The target is a bacterial DUF5615 domain-containing protein: MIRFLVDAHLPFRLVRLLRERGYDALHTSELPRGNATKDSEINALSLREKRVVVSKDADFIQSLILRGEPYKLLLVSTGNISNQVLEALFLEQLDVLCELLNTYRYVELGRAEIVAHL

The starting binder is a nanobody: QVQLQESGGGLVQPGGSLRLSCAASGFTVYKAMMSWVRQAPGEGREWVSSIRPGSDFRFYAKSVKGRFTIARDNVKNTLYLLMDSLKSDDTAVYYCAKGSGVLIGSFDSWGQGTQVTVSS

Folding the sequences together gives this model.
């Protein structure tokens, strides 16, 4: 079953919703440095524990392509939408997101489409 | 009885466009996860794009994102793949596939395929 590491720019409630669905999910606020956790720490934890990094930060794309870190990336590229709308979208697409993440290292969640990369 | 029939393939130059059609019968296209899958010579099947049952939410492989558009016409019960900016790597037999559930990779019916050849 896919394991998640959710970046500080995404709501903690998303982690609770994932846990309610039976997924092993962490939020960066739960790490020793909390929301000040560096991308290098996120990447290291992702690789060590085989956690999909969930983030809005496109900088993870370059490190994934060039250095193979994080373990896998789910990029949230929905733009400026409410947390409630984002959470509903994420849960609606969760089964297909997880299906694609079994095969692809990089998946992008948009408002009206999902793109499976690498 | 579920039937899928693809058409619209052909020979096209790089940078060209094609529209593939998949006429469906025996089920309602809007109510199924519908997909395009392609197979190049000597290769395995490669998923290209899907459209979610009951909505316009779409899924794309990166190799085709921005160039291909999946669409359906619920009146004609037909699935489309609009292909622009075609490249030689797009040369393949393109299959229309019906999903058995809400996941992409659970296909229960396939068409016979339509050949797309991109060649200068």
């Amino acid at each position: 079953m896919i394991r998640f590491l959710v970046d500080a720019h995404l709501p903690f409630r998303l982690v609770r919703l994932l846990r309610e669905r039976g997924y092993d999910a962490l939020h960066t606020s739960e790490l020793p440095r909390g929301n000040a956790t560096k991308d290098s720490e996120i990447n290291a934890l992702s690789l060590r524990e085989k956690r999909v990094v969930v983030s809005k930060d496109a900088d993870f794309i370059q490190s994934l392509i060039l250095r193979g870190e994080p373990y896998k990336l789910l990029l949230v590229s929905t733009g400026n939408i409410s947390n409630q709308v984002l959470e509903a979208l994420f849960l609606e697409q969760l089964d297909v997101l997880c299906e694609l993440l079994n095969t692809y290292r990089y998946v992008e969640l948009g408002r009206a489409e999902i793109v499976a990369h690498l | 009885q579920v039937q899928l029939q693809e058409s619209g393939g052909g020979l096209v130059q790089p940078g060209g466009s094609l529209r593939l059609s998949c006429a469906a019968s025996g089920f309602t296209v809007y109510k199924a996860m519908m997909s395009w899958v392609r197979q190049a010579p000597g290769e395995g099947r490669e998923w290209v794009s899907s459209i979610r049952p009951g909505s316009d939410f779409r899924f794309y492989a990166k190799s085709v994102k921005g160039r291909f558009t999946i669409a359906r016409d619920n009146v004609k019960n037909t699935l489309y793949l609009l292909m622009d900016s075609l490249k030689s790597d797009d040369t393949a037999v393109y299959y229309c596939a019906k999903g058995s559930g809400v996941l992409i990779g659970s296909f229960d019916s396939w068409g016979q395929g339509t050949q797309v050849t991109v060649s200068s």

The site combines a helical stretch of the target, around Leu89 to Leu100, with a strand and its flanking loops, Ala112 to His117. The binder's CDR2 and adjoining framework pair with the strand, backbone to backbone, while CDR3 lies against the helical part. Residues are numbered sequentially along each chain, without an antibody scheme. Every verdict on binding comes from a prediction about a computed structure, and nothing is measured.

## Round 1: Positions 52 and 58

Binder Arg52 hydrogen-bonds to target Gln93, and binder Arg58 pairs its backbone with target Ala112 and Ile114. Does Arg52→Gln + Arg58→Asp outperform the starting baseline?

No, it is predicted to underperform. The binder docks differently, with Gln52 bonding to the backbone of target His117 and Asp58 making no lasting contact. Either mutation could be responsible.

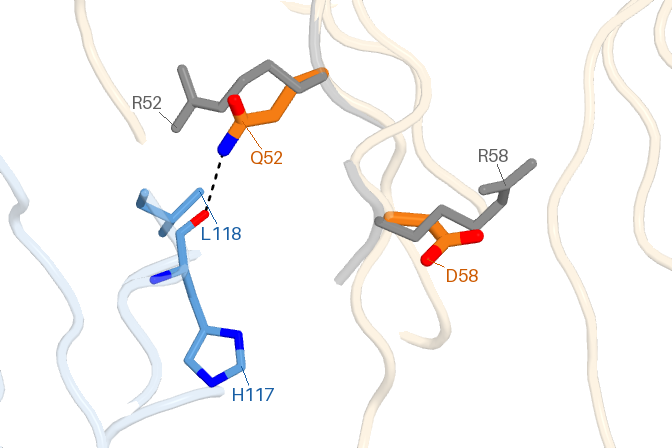
Arg52→Gln + Arg58→Asp near target His117 and Leu118, with the old binder overlaid on the new pose (old side chains gray, new ones orange, target residues blue). Only one of the repeated predictions is pictured each time, with dashes for its possible hydrogen bonds; some don't hold up in repeat predictions, and the text doesn't count them.

## Round 2: Position 57

Binder Phe57 nestles among target Leu89, Gln93, Ala112, Glu113 and Ile114. Is Phe57→Thr predicted to be the better binder?

No, it is predicted to be far worse, and no reliable pose emerges. Threonine is probably too small to bridge helix and strand as the ring does.

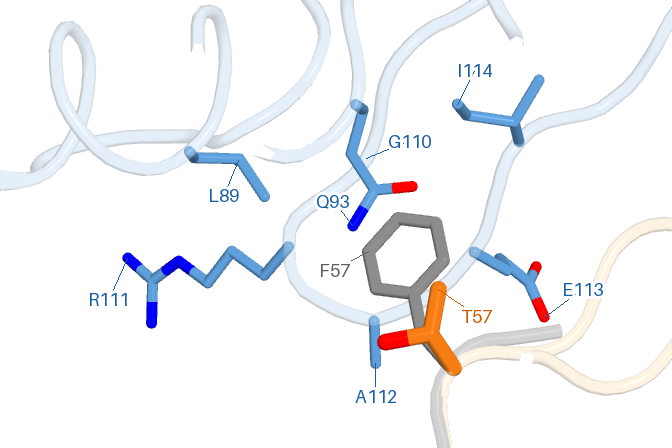
Phe57→Thr, overlaid on the earlier pose, among target Leu89, Gln93 and Ile114.

## Round 3: Positions 57 and 104

While binder Phe57 bridges helix and strand, binder Ile104 rests on target Val96 and Leu100 and bonds through its backbone to Glu99. True or false: Phe57→Lys + Ile104→His would boost affinity?

False; predicted affinity falls sharply, and the binder cannot be placed with confidence. Both mutations bring polar groups to largely nonpolar contacts, a plausible cost, but their effects cannot be separated.

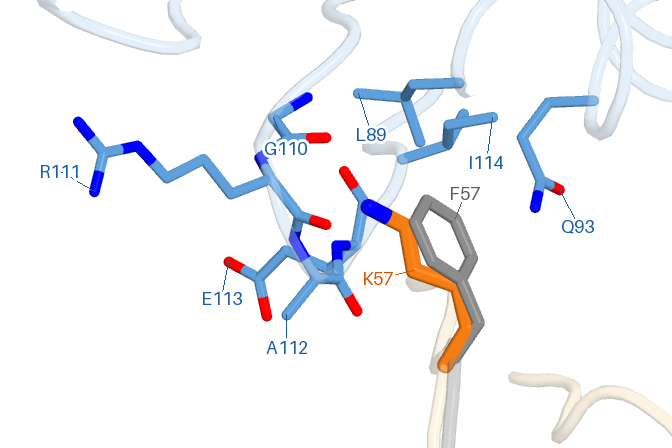
Phe57→Lys, overlaid on the earlier pose, near target Leu89, Gln93 and Ile114.

## Round 4: Position 57

Does Phe57→Met, putting a flexible hydrophobic chain where the ring meets target Leu89 and Ile114, push affinity up or down?

Far down, by prediction, leaving no dependable pose. Hydrophobicity alone seems insufficient, so the ring's flat, rigid shape may matter.

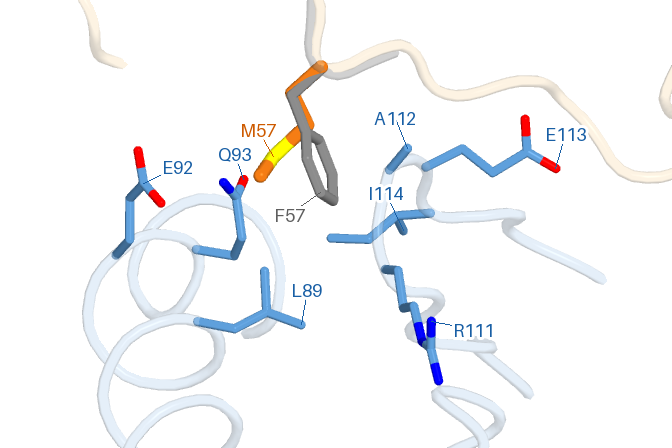
Phe57→Met, overlaid on the earlier pose, near target Leu89, Glu92 and Ile114.

## Round 5: Position 100

Binder Ser100, in CDR3, has no stable contact with the target. Is it fair to say that Ser100→Asp outperforms the baseline?

Yes, it does so in the prediction and becomes the baseline. The aspartate makes no stable contact either, so contacts do not explain the gain.

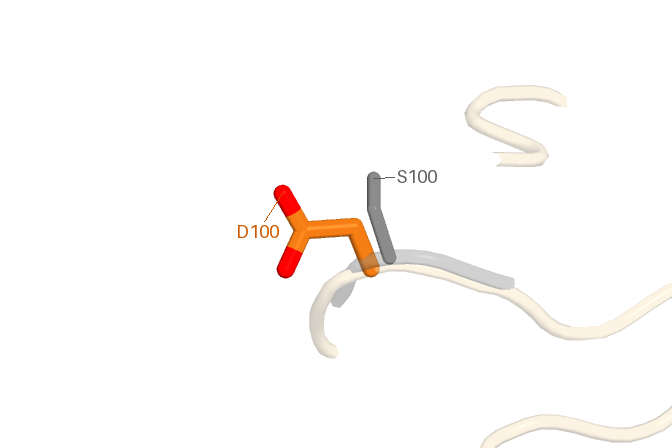
Ser100→Asp, with no target residue close enough to draw.

## Round 6: Position 52

Binder Arg52 now lies against target Gln93, hydrogen-bonding to it and to the backbone of Glu92. Is Arg52→Leu expected to bind better?

No, it is expected to bind far worse, and its placement is uncertain. Leucine's side chain cannot donate hydrogen bonds, which probably suits this polar patch poorly.

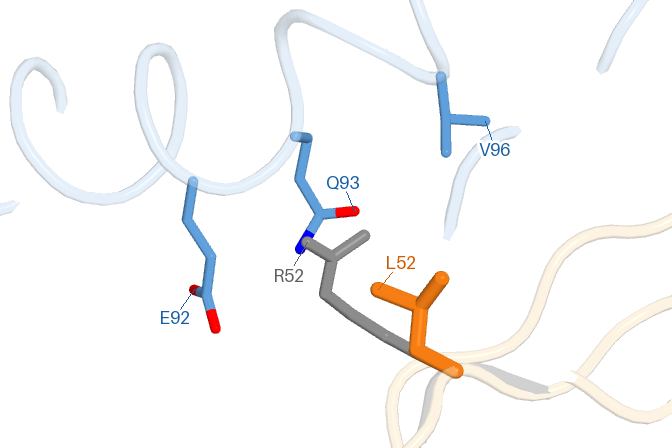
Arg52→Leu, overlaid on the earlier pose, near target Glu92, Gln93 and Val96.

## Round 7: Positions 58 and 102

Binder Arg58 pairs with target Ala112 and Ile114, while binder Val102 grazes target Asp95 and Val96. True or false: Arg58→Lys + Val102→Ala would raise affinity?

True; predicted affinity rises, and both mutations join the baseline. Both positions keep their contacts, and binder Arg52 gains a salt bridge to target Asp95. That charge pair may explain the gain, though neither mutation can be credited alone.

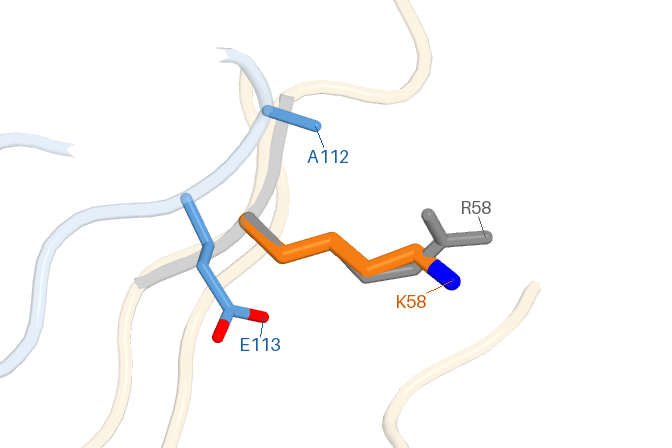
Arg58→Lys beside target Ala112 and Glu113.

## Round 8: Positions 52 and 103

Binder Arg52 engages target Gln93 and Asp95, and binder Leu103 leans on target Asp95 and Glu99. Which way does Arg52→Gly + Leu103→Asn move affinity?

Steeply down, in the prediction, with no trustworthy pose. Glycine removes the side chain that forms the salt bridge, although losing leucine's packing may also contribute.

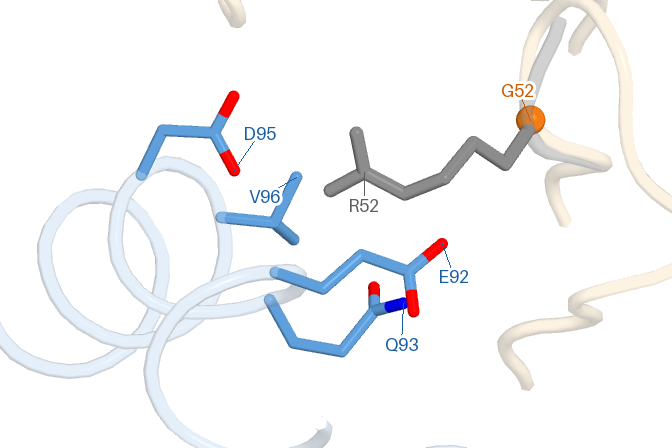
Arg52→Gly, overlaid on the earlier pose, near target Gln93 and Asp95.

## Round 9: Position 58

Binder Lys58 holds target Ala112 and Ile114 through backbone hydrogen bonds. Does Lys58→Phe outperform the baseline?

No, it is predicted to underperform badly. The pose changes, and Phe58 has no persistent target contact. Although the bonds belong to the backbone, a long, positive side chain may help maintain the pairing.

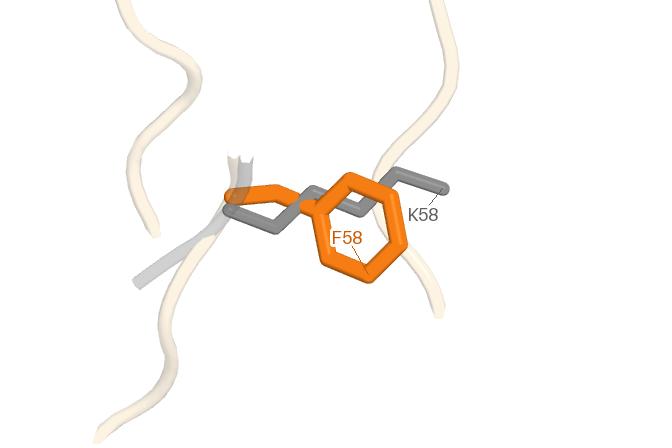
Lys58→Phe, with the old binder overlaid on the new pose and no target residue near enough to draw.

## Round 10: Position 52

Binder Arg52 bonds to target Gln93 and Asp95. Is Arg52→Asn, which keeps the position polar, predicted to bind better?

No, it is predicted to bind far worse. Asn52 only brushes target Gln93, although binder Leu103 gains contact with target Val96. Asparagine apparently lacks the reach and charge to replace arginine.

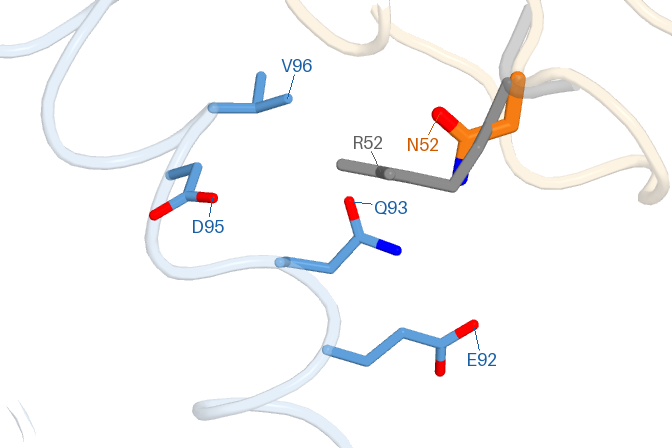
Arg52→Asn near target Glu92, Gln93, Asp95 and Val96.

## Round 11: Position 52

True or false: Arg52→Tyr, offering a large polar ring where arginine meets target Gln93 and Asp95, would boost affinity?

False; computed affinity drops greatly, and no convincing pose is found. Size and a hydroxyl group seem no substitute for a positive charge beside target Asp95.

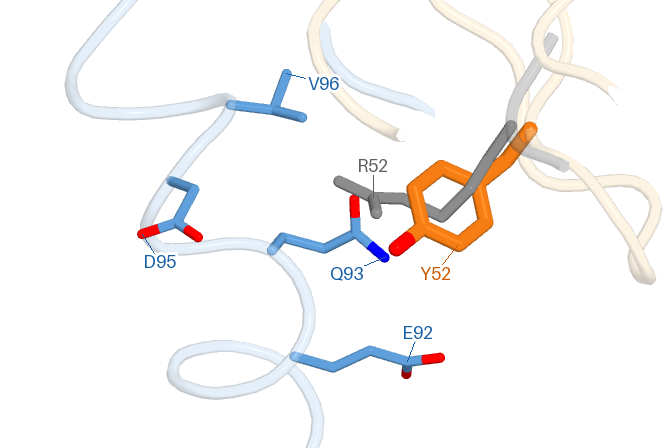
Arg52→Tyr near target Gln93 and Asp95.

## Round 12: Position 103

Binder Leu103 rests against two acidic target residues, Asp95 and Glu99. Does Leu103→Arg push affinity up or down?

Neither, it seems: predicted affinity is level, and the baseline stays. Arg103 merely skims target Glu99 and forms no salt bridge. Nearby opposite charges do not necessarily pair.

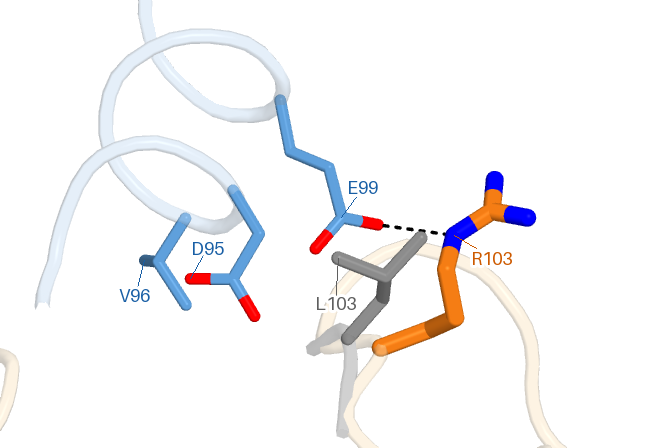
Leu103→Arg near target Asp95, Val96 and Glu99.

## Round 13: Position 104

Binder Ile104 contacts target Val96 and Leu100, with a backbone hydrogen bond to Glu99. Does Ile104→Leu beat the baseline?

No, predicted performance is on par, so isoleucine stays. Leucine keeps both hydrophobic contacts without the hydrogen bond, suggesting that neither that bond nor the exact branching is critical.

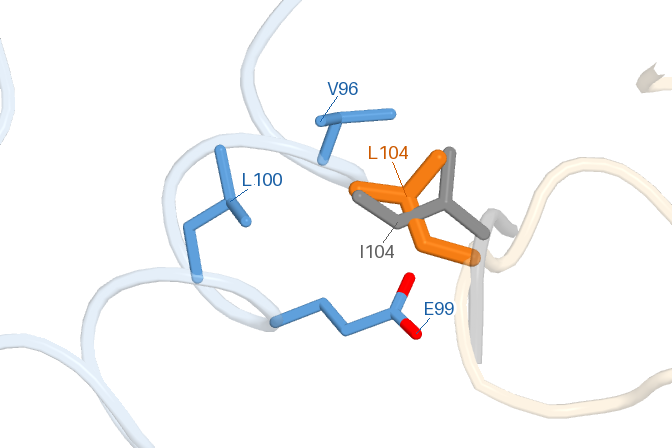
Ile104→Leu beside target Val96, Glu99 and Leu100.

## Round 14: Position 57

Binder Phe57 still spans from target Leu89 and Gln93 to the strand. Is Phe57→Leu predicted to be the better binder?

No, it is predicted to be much worse, with no reliable docking. Taken with methionine, leucine suggests that this spot needs an aromatic ring as well as nonpolar bulk.

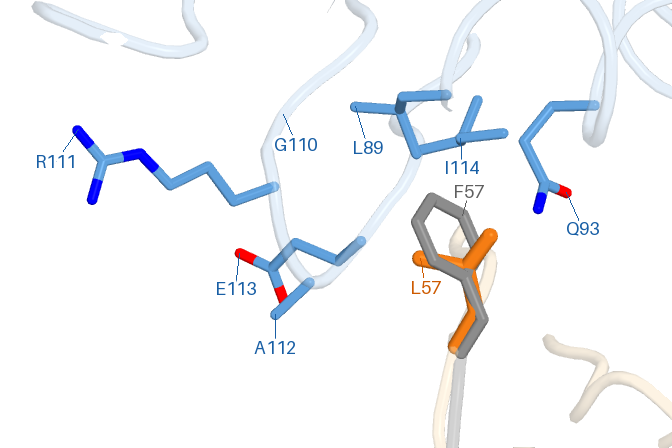
Phe57→Leu among target Leu89, Gln93 and Ile114.

## Round 15: Positions 59 and 103

Binder Phe59 covers target Val96 and Ile114, while binder Leu103 meets target Asp95 and Glu99. True or false: Phe59→Thr + Leu103→Asn would raise affinity?

False; modelled affinity plunges. Thr59 reaches only target Ile114, and Asn103 scarcely meets target Glu99. Binder Arg52 loses target Gln93 and binder Tyr60 loses its packing against target Glu113, though binder Lys62 gains target Val115. Together, the smaller or more polar replacements appear to loosen the wider interface.

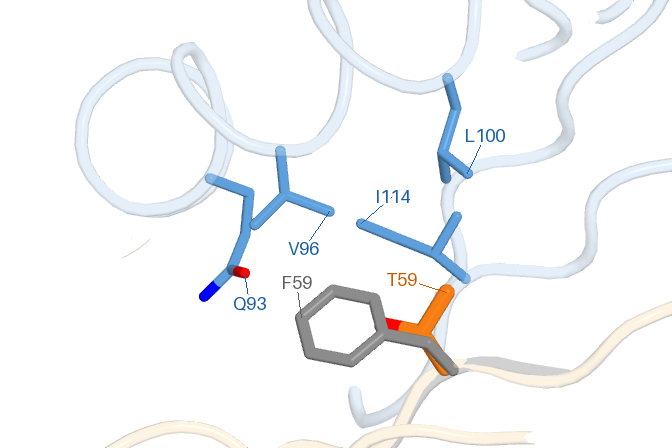
Phe59→Thr near target Val96, Leu100 and Ile114.

## Round 16: Position 105

The backbone of binder Gly105 hydrogen-bonds to target Glu99. Which way does Gly105→Pro move affinity?

Neither way appreciably, by prediction, so glycine stays. Proline has no backbone NH and loses the contact. Binder Leu103 and Ile104 lose target Asp95 and Val96, respectively, but the Leu103 backbone picks up target Glu99, which may compensate.

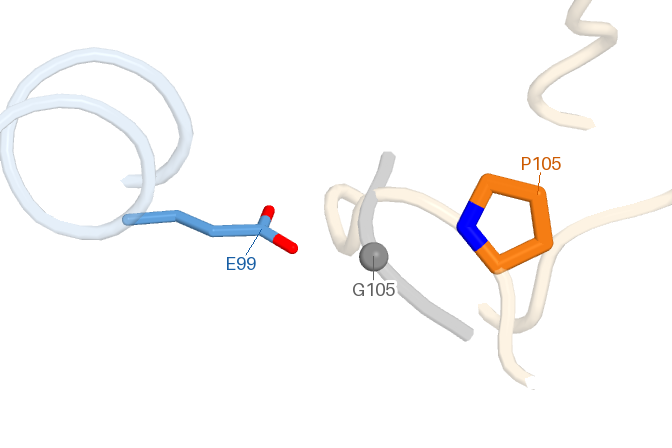
Gly105→Pro beside target Glu99.

## Round 17: Position 104

Binder Ile104 sits on target Val96 and Leu100 and bonds to Glu99. Does Ile104→Pro outperform the baseline?

Yes, it is predicted to, and it is carried forward. Pro104 makes no lasting contact, binder Gly105 releases target Glu99, and binder Leu103 leaves target Asp95. However, the backbone of binder Ala102 now bonds to target Glu99, and framework Trp47 gains target Tyr104 and Ala116. Proline probably reshapes CDR3 so that other residues fit better.

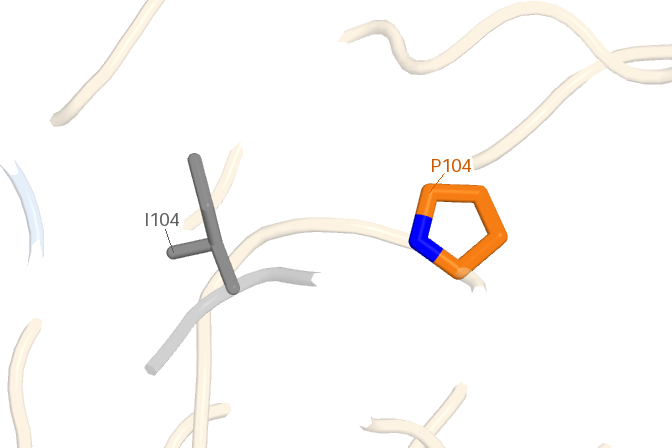
Ile104→Pro, with the old binder overlaid on the new pose and no target residue near enough to draw.

## Round 18: Positions 57 and 103

Binder Phe57 now touches target Arg111 as well as its earlier partners, and binder Leu103 lies against target Glu99 and Leu100. Is Phe57→Tyr + Leu103→Phe expected to bind better?

No, it is expected to bind worse. Tyr57 adds hydrogen bonds to the backbone of target Gly110 and Glu113, and Phe103 adds target Thr103 and Tyr104, while binder Trp47 loses target Ala116. Extra bulk at either position may disturb the fit despite the new contacts.

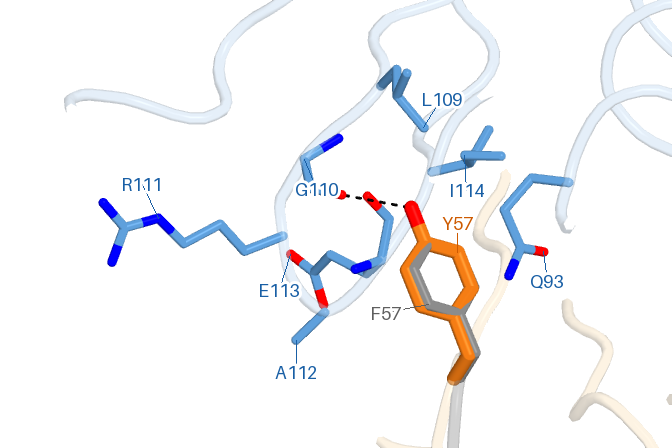
Phe57→Tyr near target Gly110, Arg111 and Glu113.

## Round 19: Position 52

Binder Arg52 retains its bonds to target Gln93 and Asp95. True or false: Arg52→Gly alone would boost affinity?

False; predicted affinity falls steeply, and the pose becomes uncertain. Even with the altered CDR3, the interface appears to depend on this arginine.

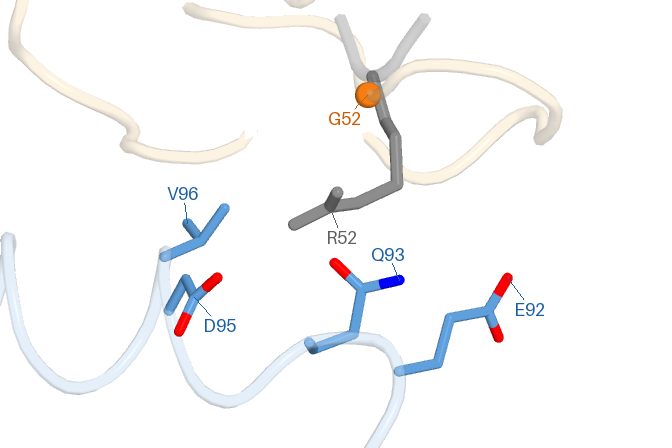
Arg52→Gly near target Glu92, Gln93, Asp95 and Val96.

## The resulting design

The best design is the round 17 baseline, carrying Arg58→Lys + Ser100→Asp + Val102→Ala + Ile104→Pro. It is predicted to bind far better than the start, with a confidently modelled interface.

Its sequence is: QVQLQESGGGLVQPGGSLRLSCAASGFTVYKAMMSWVRQAPGEGREWVSSIRPGSDFKFYAKSVKGRFTIARDNVKNTLYLLMDSLKSDDTAVYYCAKGDGALPGSFDSWGQGTQVTVSS

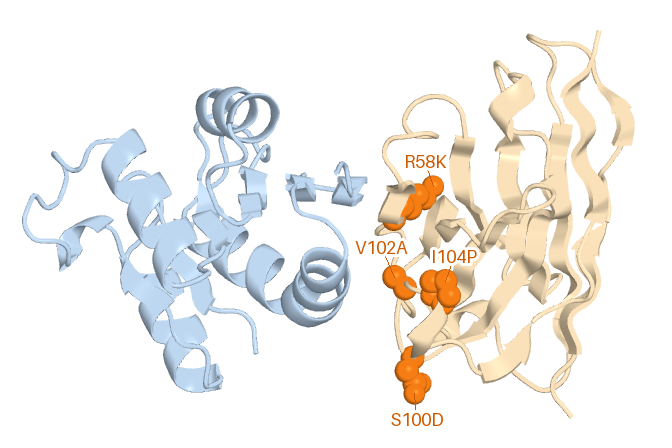
The whole final complex, with the target pale blue, the binder pale orange and side chains that differ from the start as orange spheres.

## What does this target want from a binder?

The predictions favor two CDR2 anchors: Arg52, long and positive, reaching target Gln93 and Asp95, and Phe57, an aromatic ring between helix and strand. They also favor backbone pairing from binder Lys58, Tyr60 and Lys62 to target Ala112, Ile114 and Ala116. Binder Phe59 and Trp47 supply aromatic packing and binder Lys65 forms a salt bridge with target Glu113, though none of these three is tested alone.

CDR3 is more tolerant. The predictions favor binder Asp100 and Pro104, apparently for indirect reasons, with target Glu99 held by hydrogen bonds from binder Ser106 and the backbones of Ala102 and Leu103.

They argue against uncharged residues at binder position 52, nonaromatic ones at 57 and phenylalanine at 58. The pairs Phe59→Thr + Leu103→Asn and Phe57→Tyr + Leu103→Phe are also disfavored, the latter showing that added contacts need not improve predicted binding.